User: A tyrosine, the first of three along one helix, marks the site of interest on this histidine kinase from a Caldilineaceae bacterium.
The target sequence is: MSADVTCAASGLSVPLLFALKLDVDDFQREWSRCNLLANYAGEYIAYQYTQRERAENLISTITNEFLEAVIAVAPSGTWLSLRYQQIAGDLSIEAEHDVSANIRTVYLNFLNALKREESRQHYFELLVAEEPAATKFNQLGLMMLMHDFNVQFITEFSAEGGRLKIQLLTQIEALIT
The starting minibinder is: DDDDDDAAEDEFFKQLSHADALEVEKEFLEELVENGKMSEEDAEELLKLFKEFLELFPDSEIILPPPPR

Computed backbone of the complex, before any changes:
């Protein structure tokens, strides 16, 4: 009978699912475009999972939050590259974009701090804080992805080009159950 | 240009015009329906979303995998 619905083993040769190069300004003009792209990605990818509806909802939620975080730090007049792949049973979402110069150091330090164990305590502290965070980017959204959706981030910043590659890895199947 | 293990597929993932991307998407969805992996209703809805995406992002560049064979 059907061996596995995720097709993770047979997906060893599964290539790029899709990639997009998008104008950051389009999202900044109308933030609902993040949700439209997230819904498309969710529906497009969910066919690989037994629990299609749950996978669709998770992928859409993760994509929307990720896109909002990326757009918040990308300067106007620049482009964003987005790539979706299946890698060894993980869904990989990789964004490549410029990072606004005025927040670059703070943002890159924040991304490095996300990888440390104490970041979960920091996330909890932000959730219960009565004062809104006075930051220029979406700290809470990225921390939610890491701590509530068990997303793993891999980052690489090119100082020469001023471009950040940020790759989100997640096991959708593990989140469903 | 290091093309060690993917030489057979070089540059097939290049940018597509929106008309070509739409055709590739249609072919991909038709294959999924034919193979029983997606219902016709789901494929129609996904295609509708893709067309809506193209309208909202007229300057986007789109890269899709080659059509299935």
């Amino acid at each position: 009978m059907s061996a596995d619905v995720t097709c993770a083993a047979s997906g060893l040769s599964v290539p790029l699912l899709f990639a997009l190069k998008l104008d950051v300004d389009d999202f900044q003009r109308e933030w609902s475009r993040c949700n439209l792209l997230a819904n498309y990605a969710g529906e497009y990818i969910a066919y690989q999972y037994t629990q299609r509806e749950r996978a669709e909802n998770l992928i859409s939620t993760i994509t929307n939050e990720f896109l909002e975080a990326v757009i918040a730090v990308a300067p106007s007049g620049t482009w964003l590259s987005l790539r979706y792949q299946q890698i060894a049973g993980d869904l990989s979402i990789e964004a490549e974009h410029d990072v606004s110069a005025n927040i670059r150091t703070v943002y890159l330090n924040f991304l490095n701090a996300l990888k440390r164990e104490e970041s979960r305590q920091h996330y909890f502290e932000l959730l219960v804080a009565e004062e809104p965070a006075a930051t220029k980017f979406n700290q809470l959204g990225l921390m939610m992805l890491m701590h509530d959706f068990n997303v793993q981030f891999i980052t690489e910043f090119s100082a020469e080009g001023g471009r950040l590659k940020i790759q989100l890895l997640t096991q959708i199947e593990a989140l469903i159950t | 240009d290091d093309d060690d293990d993917d030489a057979a597929e070089d540059e097939f993932f290049k940018q597509l015009s929106h008309a070509d991307a739409l055709e590739v998407e249609k072919e991909f969805l038709e294959e999924l329906v034919e193979n029983g992996k997606m219902s016709e209703e789901d494929a129609e809805e996904l295609l509708k979303l893709f067309k809506e995406f193209l309208e909202l992002f007229p300057d986007s560049e789109i890269i899709l995998p080659p059509p299935p064979r």
How does it sit against that tyrosine, Y40?

Reply: The starting binder cannot be placed reliably. All structures and outcomes here are computed predictions, with no affinity measurements behind them.

User: What does L46Y+F57M do to the binder?

Reply: L46 is in its second helix and F57 in the following loop, neither with assignable contacts. The pair is predicted to be deleterious. The pose stays uncertain, so contacts offer no explanation.

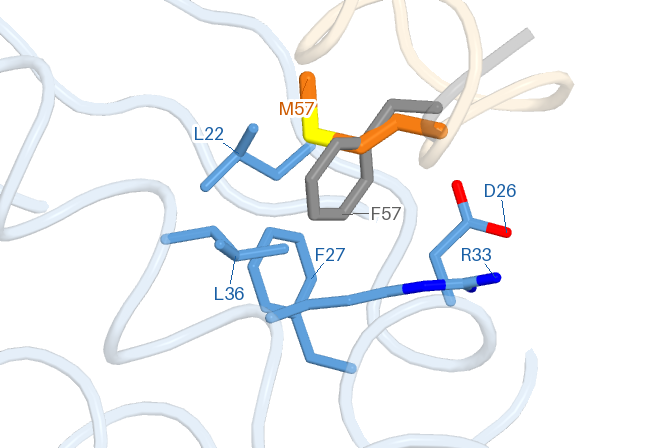
F57M is shown with target L22, D26, F27, R33 and L36, with the old side chain gray, the new one orange and target residues blue. In every panel, a dashed line is a polar contact in that particular model; only those that persist from model to model count as bonds in the text.

User: And F57Y alone?

Reply: This adds a hydroxyl to a ring whose partners are unknown. Predicted binding is reduced. Again, no dependable pose emerges to show why.

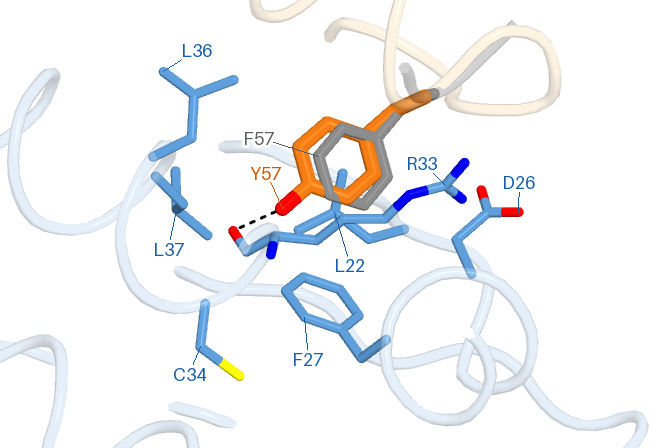
F57Y is shown with target L22, D26, F27, R33, C34, L36 and L37.

User: What about L49G+F57L?

Reply: Binder L49, in the second helix, likewise has no defined contacts. These edits are predicted to destabilize the complex, and the placement remains unresolved. Glycine may weaken the helix, but its effect cannot be separated from that of F57L.

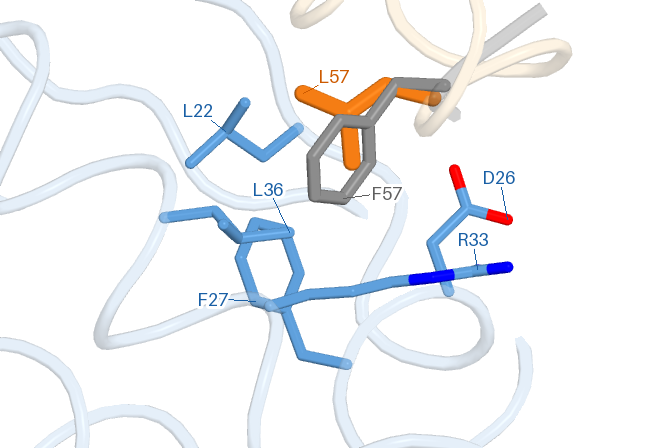
F57L is shown with target L22, D26, F27, R33 and L36.

User: How does F53I fare?

Reply: F53 is another second-helix residue without established partners. Predicted binding is greatly improved, and this design becomes the parent sequence. The binder now has a credible pose, with I53 against target L36, L37 and Y40. The smaller, branched side chain probably fits this hydrophobic patch better than a ring.

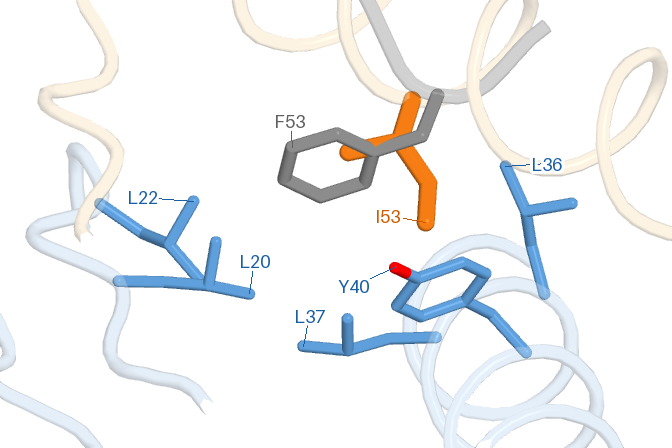
F53I is shown with target L20, L22, L36, L37 and Y40.

User: What happens with L32F+S60W?

Reply: L32, in the binder's first helix, rests on target Y47, while loop residue S60 grazes target K21 and L22. The pair is predicted to be strongly deleterious. F32 still meets Y47, and W60 reaches target L20, L22, F27 and L37 and hydrogen-bonds to D26. However, the pose shifts, separating binder F28, D42 and L49 from target Y44, R52 and E43, respectively. The added bulk may make local contacts at the expense of the wider fit.

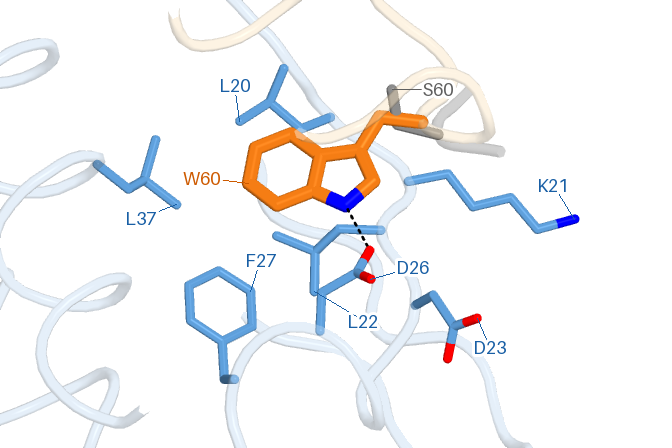
S60W is shown with target L20, K21, L22, D23, D26, F27 and L37.

User: And the charge reversals D42K+E45R?

Reply: On the binder's second helix, D42 forms a salt bridge with target R52, and E45 lies against the similarly charged target E43. Predicted binding is unchanged, so the parent sequence stays. K42 pairs with target E43 and E56, while R45 finds no lasting partner. The new attractions may simply offset the lost contacts.

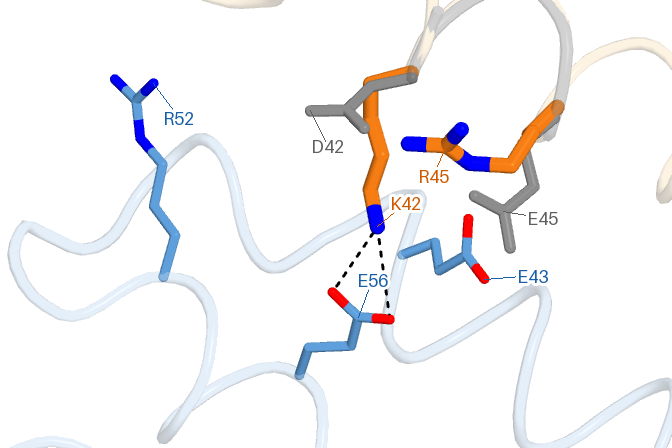
D42K+E45R is shown with target E43, R52 and E56.

User: What does I62L do?

Reply: I62, in the binder's strand, contacts target L20. The edit is predicted to destabilize the complex. Leucine touches the same residue, so the contacts do not explain this, though isoleucine's greater preference for strands may matter.

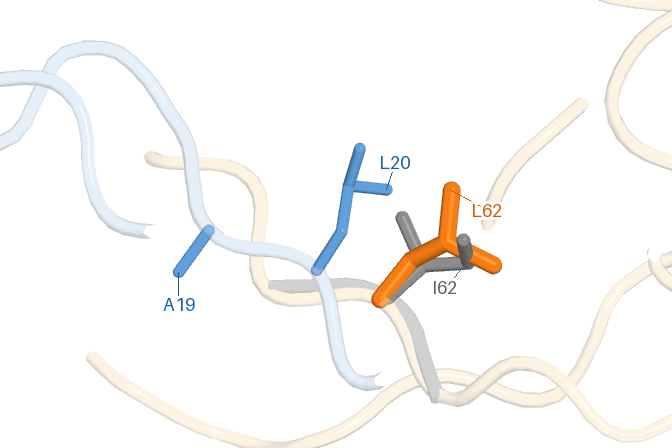
I62L is shown with target A19 and L20.

User: How about F28W+K37L?

Reply: F28, in the binder's first helix, lies against target Y44 and Y47, and loop residue K37 only brushes target R52. The pair is predicted to be beneficial and joins the parent sequence. W28 keeps both tyrosines, adds target L12 and V14, and hydrogen-bonds to Y44. Binder L37 meets Y47 and makes a backbone hydrogen bond to R52. Elsewhere, binder F57 gains target L37 and binder P65 gains target L16, while binder D42 stops packing against R52. Broader hydrophobic coverage probably helps, although neither edit can be credited alone.

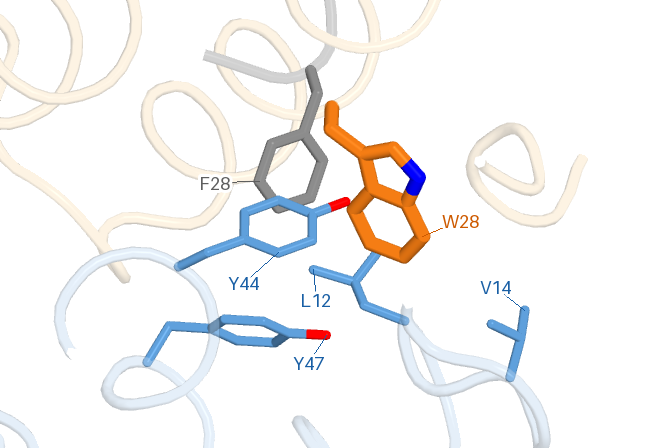
F28W is shown with target L12, V14, Y44 and Y47.

User: What is the effect of L56D?

Reply: L56 ends the binder's second helix, touching target R33 and making a backbone hydrogen bond to it. The edit is predicted to be neutral and is not kept. Aspartate retains both interactions, adding a salt bridge to R33 and contact with target L36. The cost of stripping water from the charge may cancel that gain.

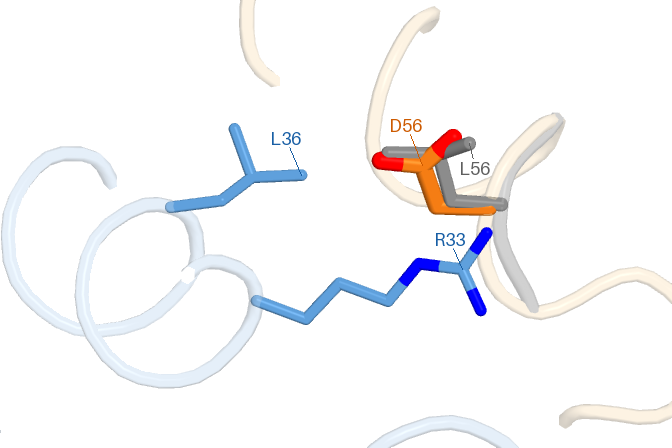
L56D is shown with target R33 and L36.

User: And L49A?

Reply: Binder L49 now sits against target N39, Y40 and E43. Predicted binding is reduced. Alanine scarcely reaches Y40, binder F57 loses target L37, and binder E45 moves away from E43. Leucine's length seems to be needed to fill the space between the helices.

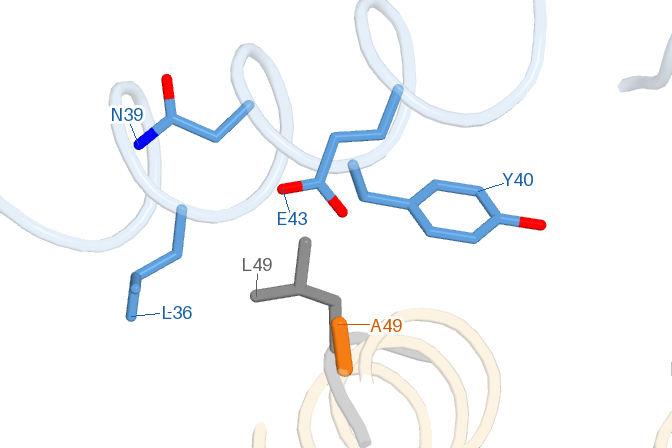
L49A is shown with target L36, N39, Y40 and E43.

User: What about E25Q?

Reply: E25, in the binder's first helix, hydrogen-bonds to target Y40 and contacts both Y40 and Y44. The edit is predicted to stabilize the complex and is carried forward. Glutamine keeps the bond and packing with Y40, though not the Y44 contact. A neutral amide is probably easier to bury beside aromatic rings than a carboxylate.

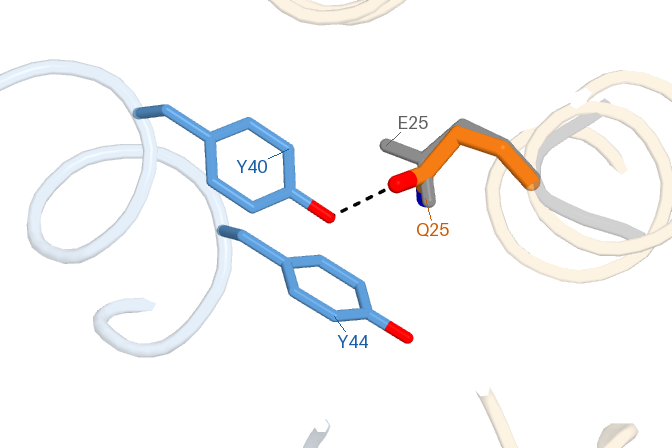
E25Q is shown with target Y40 and Y44.

User: How does L49V+F57N compare?

Reply: In this parent sequence, L49 touches target N39 and E43, and F57 nestles among target L22, D26, F27, R33 and L37. Predicted binding is sharply reduced. V49 meets target L36 and Y40 instead, and N57 retains only L22. Contacts around target Y44 rearrange, and its hydrogen bond with binder W28 disappears. Removing the ring from its pocket is a plausible cause, but the shorter valine may contribute.

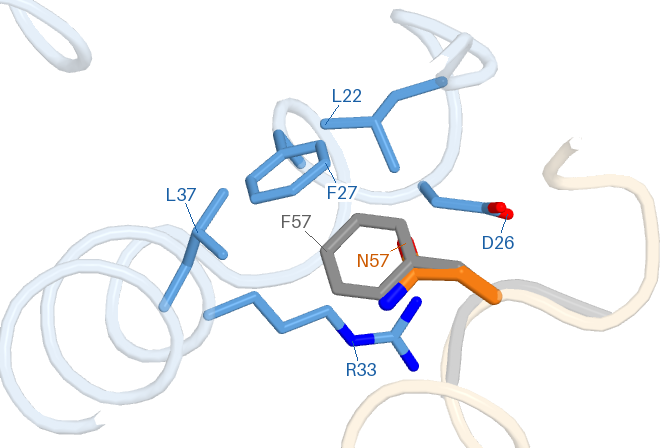
F57N is shown with target L22, D26, F27, R33 and L37.

User: What does L64M change?

Reply: L64, in the loop after the binder's strand, leans on target Y44. The edit is predicted to be neutral, leaving the parent sequence as it is. Methionine skims target L17, F18, Y40 and Y44. Binder F57 loses target L37, and binder E61 loses its salt bridge to target K21. The contacts do not show why these losses are tolerated.

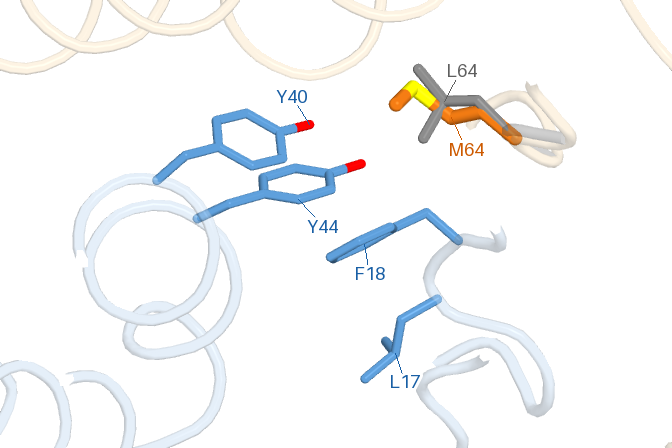
L64M is shown with target L17, F18, Y40 and Y44.

User: And S60K?

Reply: Binder S60 still makes only glancing contact with target K21 and L22. The edit is predicted to be strongly deleterious, and the binder can no longer be placed with confidence. Repulsion from K21 is possible, but since the tryptophan-containing design also fares badly, limited room may be the shared problem.

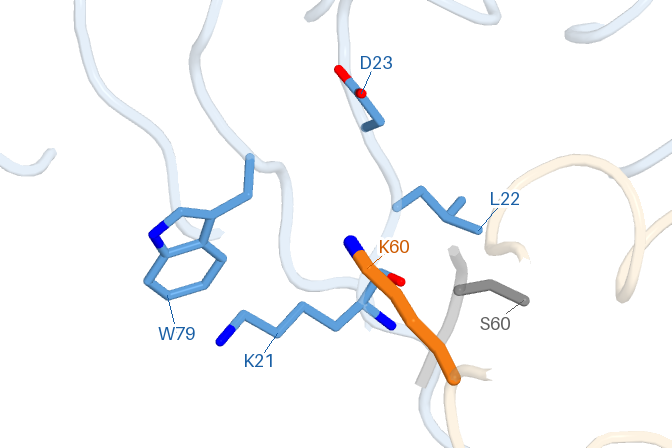
S60K, laid onto the parent sequence's pose, is shown with target K21, L22, D23 and W79.

User: What about E11Q?

Reply: E11, in a loop near the binder's N-terminus, has no persistent target contact. Predicted binding is unchanged, and the edit is not retained. Glutamine finds no partner either, so this charge probably lies too far from the interface to matter.

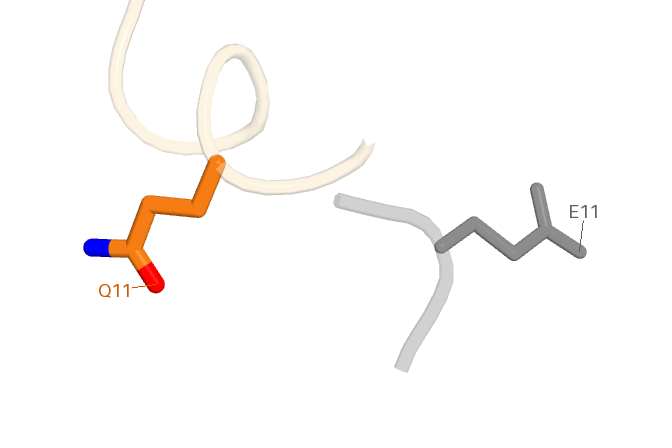
E11Q is shown with the old binder laid onto the new pose and no target residue close enough to draw.

User: Which design is best overall, and what does this target want?

Reply: The best design carries E25Q+F28W+K37L+F53I, with a confidently modelled interface and predicted binding greatly improved over the start.
Its sequence is: DDDDDDAAEDEFFKQLSHADALEVQKEWLEELVENGLMSEEDAEELLKLFKEILELFPDSEIILPPPPR

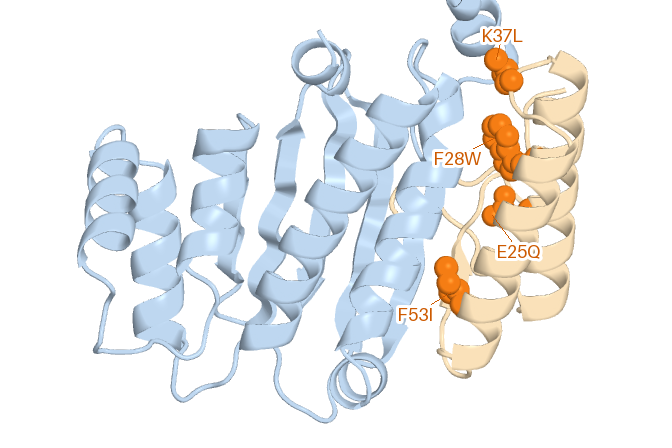
The final complex is shown with the target pale blue, the binder pale orange and side chains that differ from the start as orange spheres.

The predictions favor close hydrophobic packing along the target's tyrosine-bearing helix. Binder position 53 suits a compact, branched side chain against target L36, L37 and Y40, and position 49 suits the reach of leucine. Position 25 prefers a neutral hydrogen-bonding partner for Y40. Binder W28 and L37, favored as a pair, together cover target L12, V14, Y44 and Y47.

Beyond that helix, the predictions favor keeping phenylalanine at binder position 57, beside target L22 and F27, and a small residue at 60. Isoleucine is preferred to leucine at 62, where the neighboring binder E61 and I63 form backbone hydrogen bonds with target K21 and A19. Adding salt bridges at positions 42 or 56 brings no predicted gain in these designs. The changes to avoid are shortening L49, replacing F57, and putting a bulky or positively charged side chain at position 60.